The target is a bacterial cyclic nucleotide-binding domain-containing protein.

Target sequence: MPSPVRHAYLAPDPTAGARMHDVPELLRAVSIFRELDADELREVAGICREEKFKSAEYIFREGETGNRLYLIVEGEVRISRVVPGSGEEALAVLKAGSLFGEMAVFDRHERSTDAISNGGTTCLTISRADFEMLLDLNRELAYKILWGTVRLLSGRLRSTNDSLRSFLAMSMF

Starting minibinder sequence: MSAEEIEKFFKEIEEVLSEEVEKFGANKKSSSEDAWRLLRIIFRKLYQLEGGEFDSLIDFFLEEFS

Here is the predicted structure of the unmutated complex.
Amino acid sequence: MPSPVRHAYLAPDPTAGARMHDVPELLRAVSIFRELDADELREVAGICREEKFKSAEYIFREGETGNRLYLIVEGEVRISRVVPGSGEEALAVLKAGSLFGEMAVFDRHERSTDAISNGGTTCLTISRADFEMLLDLNRELAYKILWGTVRLLSGRLRSTNDSLRSFLAMSMF
Amino acid sequence: MSAEEIEKFFKEIEEVLSEEVEKFGANKKSSSEDAWRLLRIIFRKLYQLEGGEFDSLIDFFLEEFS
Repeated sequence: MPSPVRHAYLAPDPTAGARMHDVPELLRAVSIFRELDADELREVAGICREEKFKSAEYIFREGETGNRLYLIVEGEVRISRVVPGSGEEALAVLKAGSLFGEMAVFDRHERSTDAISNGGTTCLTISRADFEMLLDLNRELAYKILWGTVRLLSGRLRSTNDSLRSFLAMSMF
Repeated sequence: MSAEEIEKFFKEIEEVLSEEVEKFGANKKSSSEDAWRLLRIIFRKLYQLEGGEFDSLIDFFLEEFS
């Protein structure tokens, strides 16, 4: 007999505790939201939706038009594409705390890869429309998100530069 | 292209984008469309870095400073 889940939100239950996670606290760890204060994080949390995916379920497929970005709360997502004649080529495995699917939101880009739940995954999702509305209503929040994205880019440039210097040093002989 | 030249280009990209974000913040009339434009540019560069498309980053820098 399955457990009654009617009180998972309404009563203390060890399994229900994970679902009562403080969404603003989860968002604080995400790089593009790092500059936001507690009230701003609650504004972002207010436009998040929780979505669960079964093992091997496609979250989206290459070539689809998308309008949501995803933050992994629990589980893993395999980023891959099918190479004609070769089958699936895995590009990355993203873990909890990772953001993906953002290019369709920011650049109106078709999905450039498949995204597949790698064993059961829970995500927070934000629609383009809701994100646009948030930026329209709160310019200061938009400014802080912009700084968060610059800092993310700066970190990626630094790590890329370090890898290139190591590669060039190795190849100079 | 030398490692030193690559480092210079990466630093200039960061500086240009930081300046644009500062301009957005200083202009109290800046709009969400201005924010979207910057987000698009920054995430496009992140995507290019992840894909190893360094020639595209160099071209962006040259267009900005030519």

Every structure and binding effect described here is a computational prediction, not a measurement.

## Round 1: Val21 and Ser30

The pair p.Val21Ile/p.Ser30Glu is predicted to be harmful. In the binder's first helix, Val21 rests against target Tyr143, Leu146 and Trp147, whereas isoleucine holds no lasting contact. Loop position 30 trades a hydrogen bond to target Arg139 for a salt bridge to Arg81. The binder docks differently, and the starting design remains the current lead.

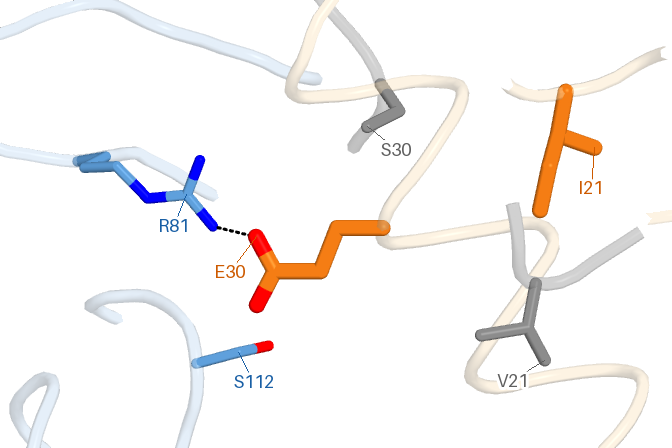
The swaps p.Val21Ile/p.Ser30Glu with target Arg81 and Ser112, the old binder overlaid on the new pose (old side chains gray, new orange, target blue). In every panel, a dashed line is a polar contact in that particular model; a bond that most other predictions lack is treated as absent in the text.

## Round 2: Ser32 and Leu38

Both swaps in p.Ser32Asn/p.Leu38Phe lie in the second helix, and together they are predicted to be very harmful. Ser32 normally touches target Leu135 and hydrogen-bonds to Asp136, while Leu38 meets target Leu146. The variant has no reliable placement, perhaps because larger side chains crowd these sites.

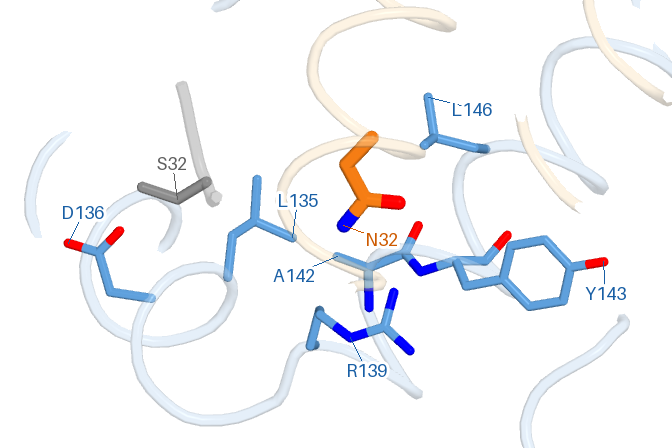
The swap p.Ser32Asn, overlaid on the lead's pose near target Leu135 and Asp136.

## Round 3: Ala3 and Tyr47

For p.Ala3Asp/p.Tyr47Arg, the prediction is strongly harmful. Ala3 only grazes target Asn161, Arg165 and Leu168, and Tyr47 leans on target Met103. Charges may suit these partly hydrophobic surroundings poorly, but the variant's docking is too uncertain to tell.

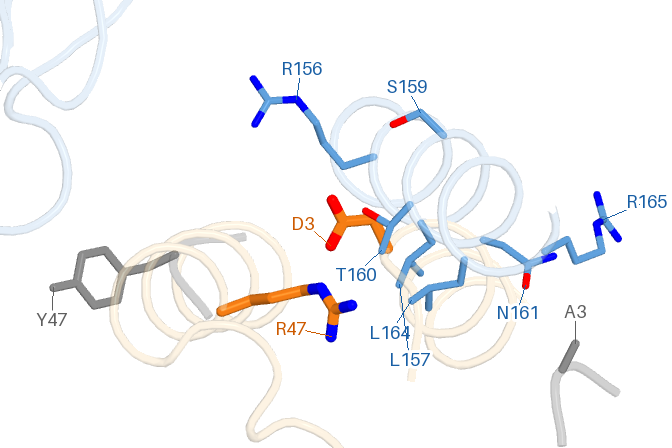
The swaps p.Ala3Asp/p.Tyr47Arg, overlaid on the lead's pose with target Arg156, Asn161 and Arg165.

## Round 4: Glu14 and Ser32

Combining p.Glu14Asp/p.Ser32Lys is predicted to be very harmful. Glu14, in the first helix, hydrogen-bonds to target Ser154, and aspartate has less reach. Lysine could complement target Asp136 in charge but is much longer than serine. No dependable complex emerges, again suggesting limited room at binder position 32.

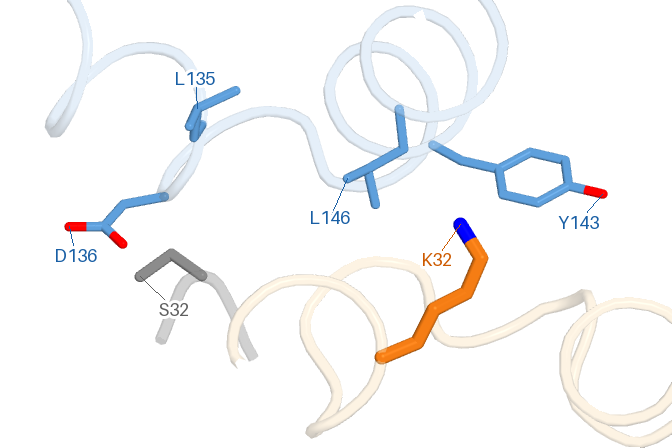
The swap p.Ser32Lys, overlaid on the lead's pose beside target Leu135 and Asp136.

## Round 5: Leu17 and Tyr47

The variant p.Leu17Phe/p.Tyr47Gln is predicted to be severely harmful. Leu17 brushes target Val150 and Leu153, and phenylalanine adds bulk there. Glutamine removes the ring that lies against target Met103. Either could explain why the binder finds no clear position.

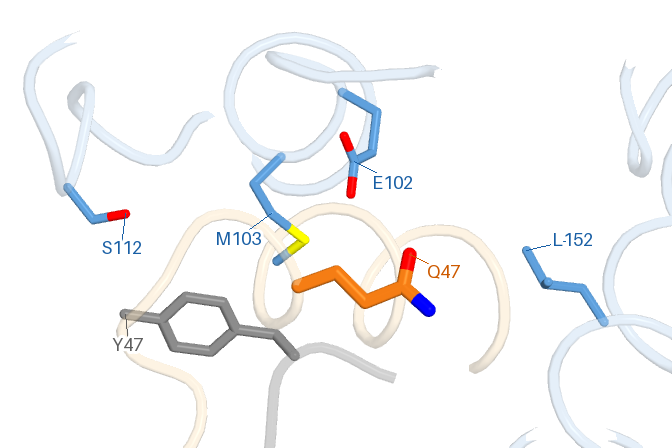
The swap p.Tyr47Gln, overlaid on the lead's pose near target Glu102 and Met103.

## Round 6: Phe24 and Phe54

With p.Phe24Leu/p.Phe54Leu, the predicted effect is very harmful. Phe24 covers target Arg139, Ala142, Tyr143 and Leu146, and its backbone hydrogen-bonds to Arg139. Phe54, in the third helix, meets only target Thr160. The variant's placement is unresolved, though the wider footprint makes Phe24 the likelier loss.

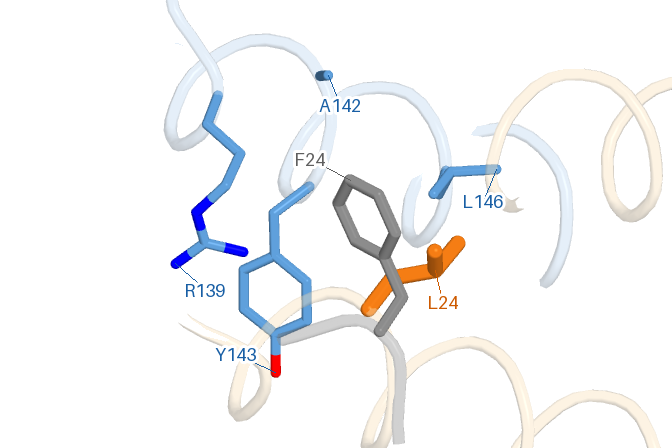
The swap p.Phe24Leu, overlaid on the lead's pose among target Arg139, Ala142, Tyr143 and Leu146.

## Round 7: Glu7 and Glu14

Two first-helix acids change in p.Glu7Lys/p.Glu14Leu, which is predicted to be highly harmful. Glu7 touches target Asn161 and forms a salt bridge with Arg165, which lysine might repel. Leucine cannot keep Glu14's hydrogen bond to target Ser154. No trustworthy pose is available to separate these effects.

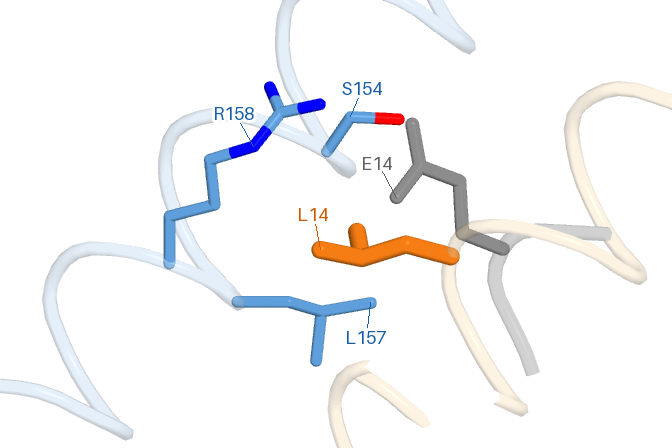
The swap p.Glu14Leu near target Ser154, Leu157 and Arg158.

## Round 8: Phe10 and Ile42

The pair p.Phe10Tyr/p.Ile42Thr is predicted to be harmful. Tyr10 retains phenylalanine's contacts with target Leu157 and Asn161 but exchanges Thr160 for Arg158. Thr42 still meets target Thr149 and Leu153, though with less hydrophobic surface, which may weaken the packing. As the binder shifts, its Ile6 and Phe43 gain contacts, while its Glu7 and Leu49 lose some.

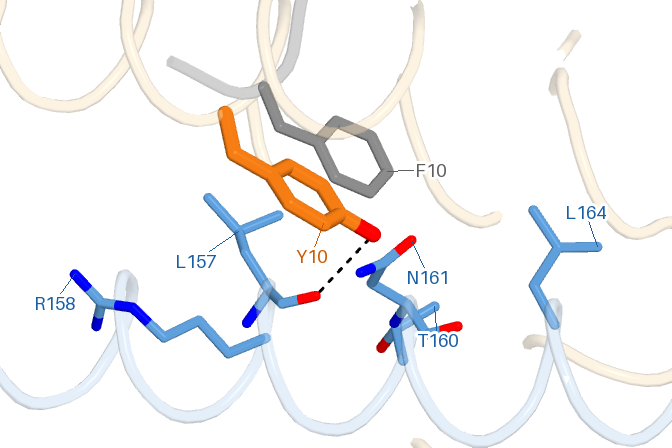
The swap p.Phe10Tyr with target Leu157, Arg158, Thr160 and Asn161.

## Round 9: Ala3 and Glu7

A strongly harmful effect is predicted for p.Ala3Leu/p.Glu7Val. Leucine enlarges a marginal contact near target Leu168, and valine removes the salt bridge to target Arg165. Valine also favors helices less than glutamate does. The docking becomes uncertain, and the contacts do not establish why.

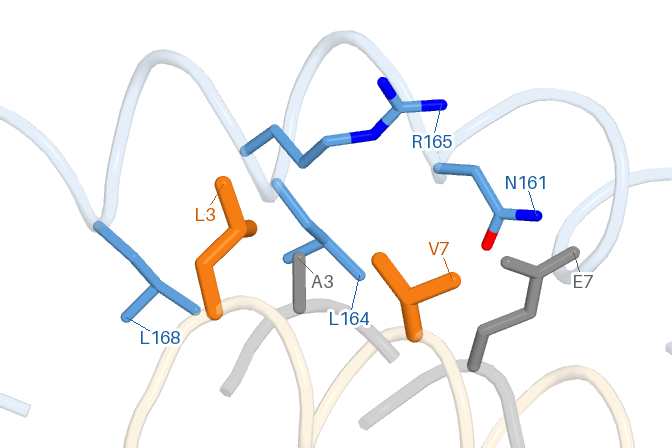
The swaps p.Ala3Leu/p.Glu7Val facing target Asn161, Leu164, Arg165 and Leu168.

## Round 10: Glu14 and Leu38

Shortening two side chains with p.Glu14Ala/p.Leu38Val is predicted to be very harmful. Alanine offers little surface to target Ser154, and valine may fall short of target Leu146. Thinner packing on both helices could account for the lack of a credible complex.

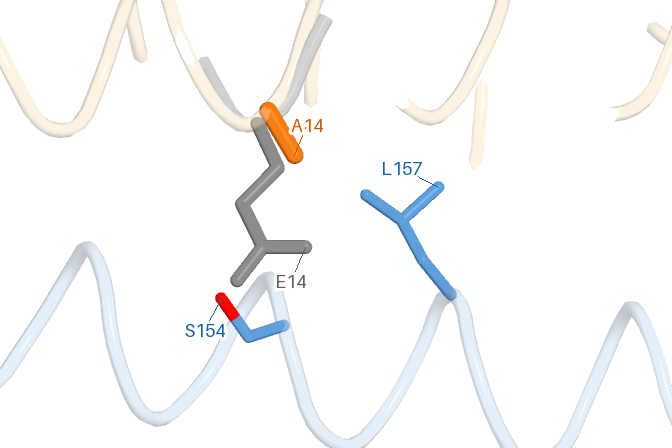
The swap p.Glu14Ala, overlaid on the lead's pose near target Ser154 and Leu157.

## Round 11: Phe24 and Ala26

The swaps p.Phe24Trp/p.Ala26Lys are predicted to be severely harmful. Ala26 has no persistent partner, so suspicion falls on Phe24's site against target Ala142, Tyr143 and Leu146. Pairs containing leucine and tryptophan there both dock unreliably, hinting at a close fit for phenylalanine.

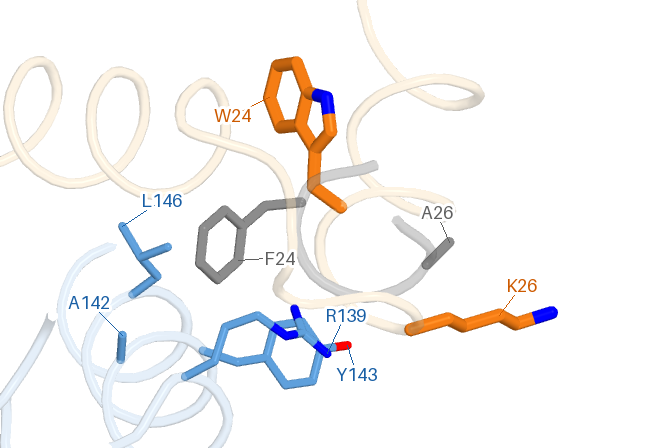
The swaps p.Phe24Trp/p.Ala26Lys, overlaid on the lead's pose with target Arg139, Ala142, Tyr143 and Leu146.

## Round 12: Phe10 and Leu17

For p.Phe10Val/p.Leu17Phe, the outcome is predicted to be very harmful. Valine replaces a ring spanning target Leu157, Thr160 and Asn161. As in round 5, a variant carrying Phe17 cannot be placed with confidence, so crowding near target Val150 and Leu153 is a possible shared cause.

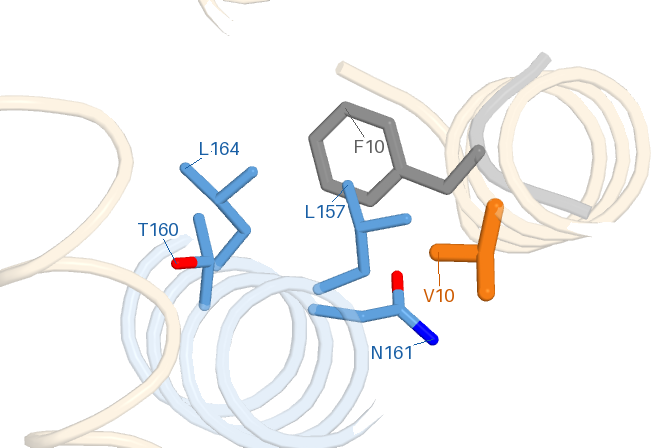
The swap p.Phe10Val, overlaid on the lead's pose beside target Leu157, Thr160 and Asn161.

## Round 13: Asn27 and Lys28

Altering the loop with p.Asn27Gln/p.Lys28Met is predicted to be strongly harmful. Both original residues merely skim target Arg139, so their contacts do not explain the loss of a defined pose. The loop may help position the binder's helices.

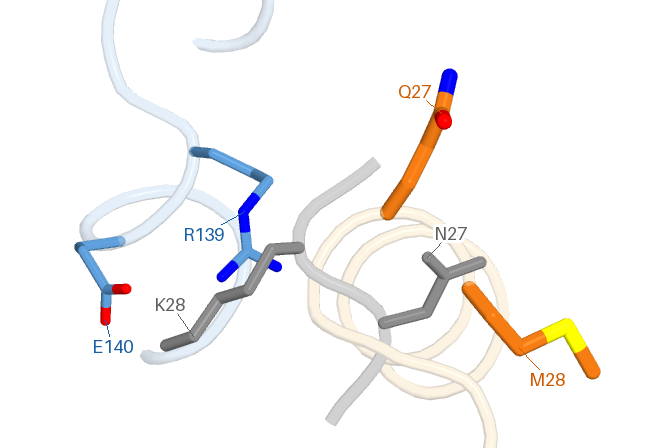
The swaps p.Asn27Gln/p.Lys28Met, overlaid on the lead's pose near target Arg139 and Glu140.

## Round 14: Lys28 and Leu49

The combination p.Lys28Val/p.Leu49Phe is predicted to be very harmful. Leu49, in the second helix, nestles against target Arg156, Leu157 and Thr160, where a ring may not fit. The loop also loses Lys28 again, and the uncertain docking leaves both explanations open.

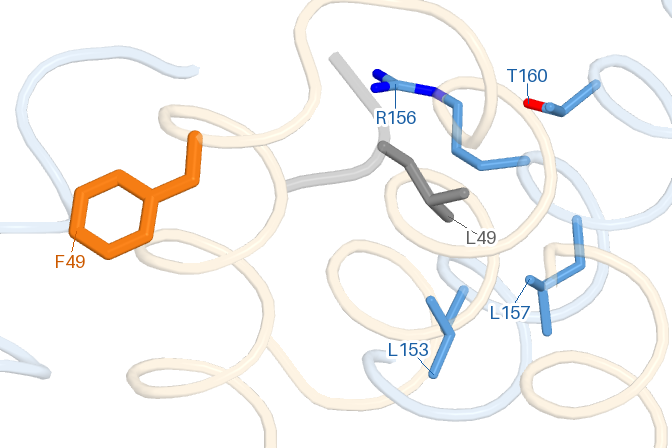
The swap p.Leu49Phe, overlaid on the lead's pose with target Arg156, Leu157 and Thr160.

## Round 15: Trp36 and Phe54

The pair p.Trp36Met/p.Phe54Tyr is predicted to be very helpful and becomes the current lead. Met36, in the second helix, keeps tryptophan's contacts with target Val105, Phe106, Phe131, Glu132 and Leu135, whereas Tyr54 gives up target Thr160.

Binder Ser32 gains a contact with target Glu132 and a backbone hydrogen bond to Asp136. Binder Leu39 reaches target Phe131, although binder Phe24 stops packing against Arg139. Flexible methionine may let the helix settle more snugly, but neither swap is tested alone.

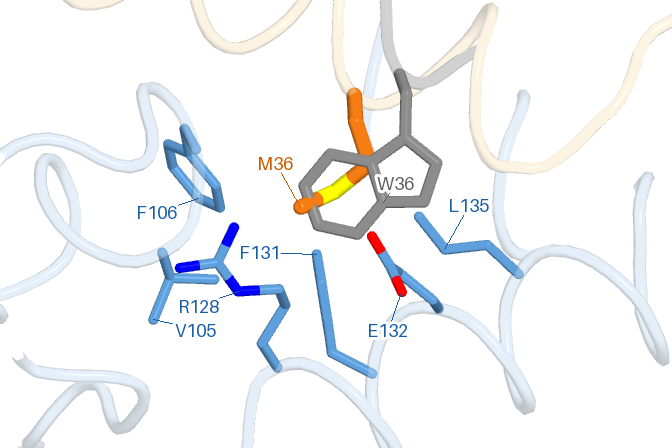
The swap p.Trp36Met among target Val105, Phe106, Phe131, Glu132 and Leu135.

## Round 16: Glu7 and Glu22

On the new lead, p.Glu7Arg/p.Glu22Asp is predicted to be severely harmful. Glu7 lies against target Asn161 and Glu22 against target Trp147, but the variant has no convincing placement. Arginine, like lysine earlier, may be repelled by target Arg165, and aspartate offers the tryptophan less surface.

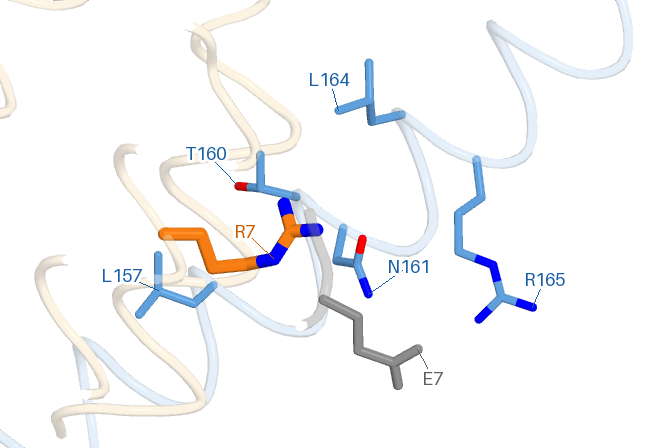
The swap p.Glu7Arg, overlaid on the lead's pose near target Asn161 and Arg165.

## Round 17: Ala3 and Ser18

With p.Ala3Ile/p.Ser18Lys, the predicted effect is helpful, and the variant takes over as the current lead. Ile3 keeps alanine's contact with target Arg165 and adds Leu168. Lys18 keeps serine's contact with target Trp147 and adds Val150, presumably through its hydrocarbon stem. Both extend the first helix's nonpolar packing, a plausible source of the gain.

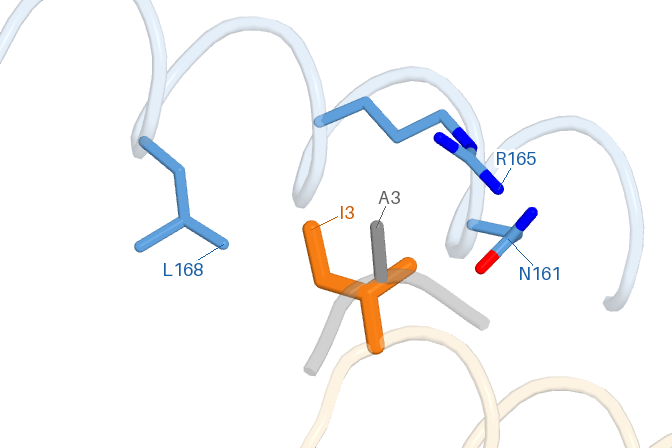
The swap p.Ala3Ile beside target Asn161, Arg165 and Leu168.

## Round 18: Glu7 and Phe10

The swaps p.Glu7Ile/p.Phe10Asn are predicted to be helpful and are carried forward. Position 7 loses its salt bridge to target Arg165, but isoleucine packs against Asn161, Leu164 and Arg165 and hydrogen-bonds to Asn161 through its backbone. Asn10 keeps target Leu157, releases Thr160 and hydrogen-bonds to Asn161.

Binder Ile3 moves from target Arg165 to Phe167, while binder Glu4 and Glu14 gain target Leu168 and Leu157, respectively. Together the swaps appear to match polar and nonpolar groups better. Valine's showing in round 9, with another partner and background, evidently does not rule out hydrophobic residues at position 7.

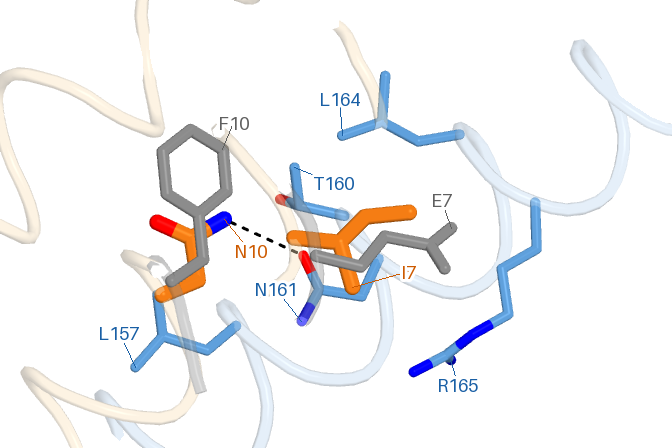
The swaps p.Glu7Ile/p.Phe10Asn with target Leu157, Asn161, Leu164 and Arg165, the old binder overlaid on the new pose.

## Round 19: Glu14 and Arg40

The pair p.Glu14Leu/p.Arg40Met is predicted to be harmless, ranking about level with the current lead, which is retained. Leu14 forfeits the hydrogen bond to target Ser154 and the salt bridge to Arg158, but adds Leu153 to its packing on Ser154 and Leu157. Met40 still touches target Phe106 and Asp107 without arginine's salt bridge, and binder Ile42 loses target Val150. Nonpolar contact may offset the missing polar bonds, and Leu14's tolerance here suggests that Lys7 is the likelier problem in round 7.

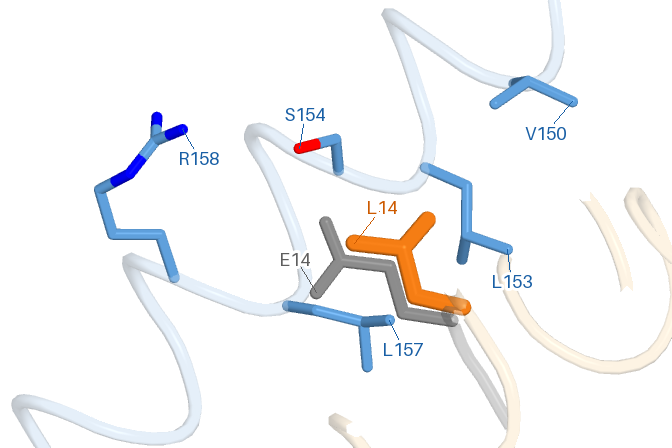
The swap p.Glu14Leu with target Leu153, Ser154, Leu157 and Arg158.

## What the predictions favor

The best design comes from round 18 and carries p.Ala3Ile/p.Glu7Ile/p.Phe10Asn/p.Ser18Lys/p.Trp36Met/p.Phe54Tyr. It is predicted to be far better than the start, with a confidently modelled interface.

Final sequence: MSIEEIIKFNKEIEEVLKEEVEKFGANKKSSSEDAMRLLRIIFRKLYQLEGGEYDSLIDFFLEEFS

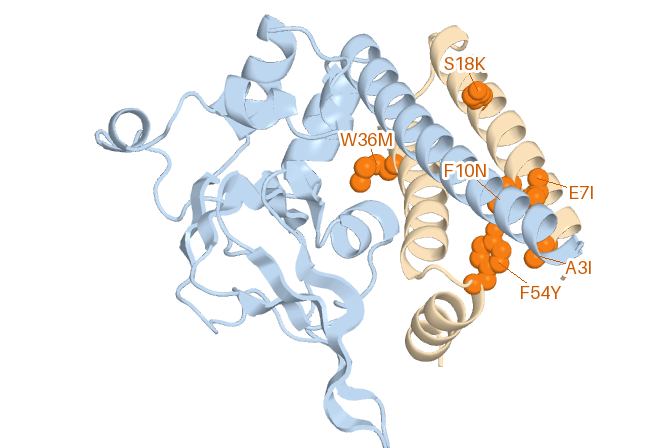
The final complex, with the target pale blue, the binder pale orange and side chains that differ from the start as orange spheres.

The predictions favor two binder helices covering a largely hydrophobic surface. On the first, Ile3, Ile6 and Ile7 gather around target Leu164, while Val21, Phe24 and the stem of Lys18 cover the patch spanning target Tyr143 to Val150. On the second, Met36, Leu39 and Phe43 surround target Phe106, and Leu38, Ile42, Leu46 and Leu49 follow the target helix from Leu146 to Thr160.

Small polar side chains appear to suit binder position 32, facing target Asp136, and position 10, facing target Asn161, when paired with Ile7. Binder Arg44 and Glu50 form salt bridges with target Asp107 and Arg156, whereas those of binder Glu14 and Arg40 seem replaceable by packing.

The predictions discourage positive charge at binder position 7, extra bulk at 17, 32 and 49, and replacing Phe24, Leu38, Tyr47 or the loop's Asn27 and Lys28. Because every swap is tested in a pair, these preferences remain inferences about individual positions.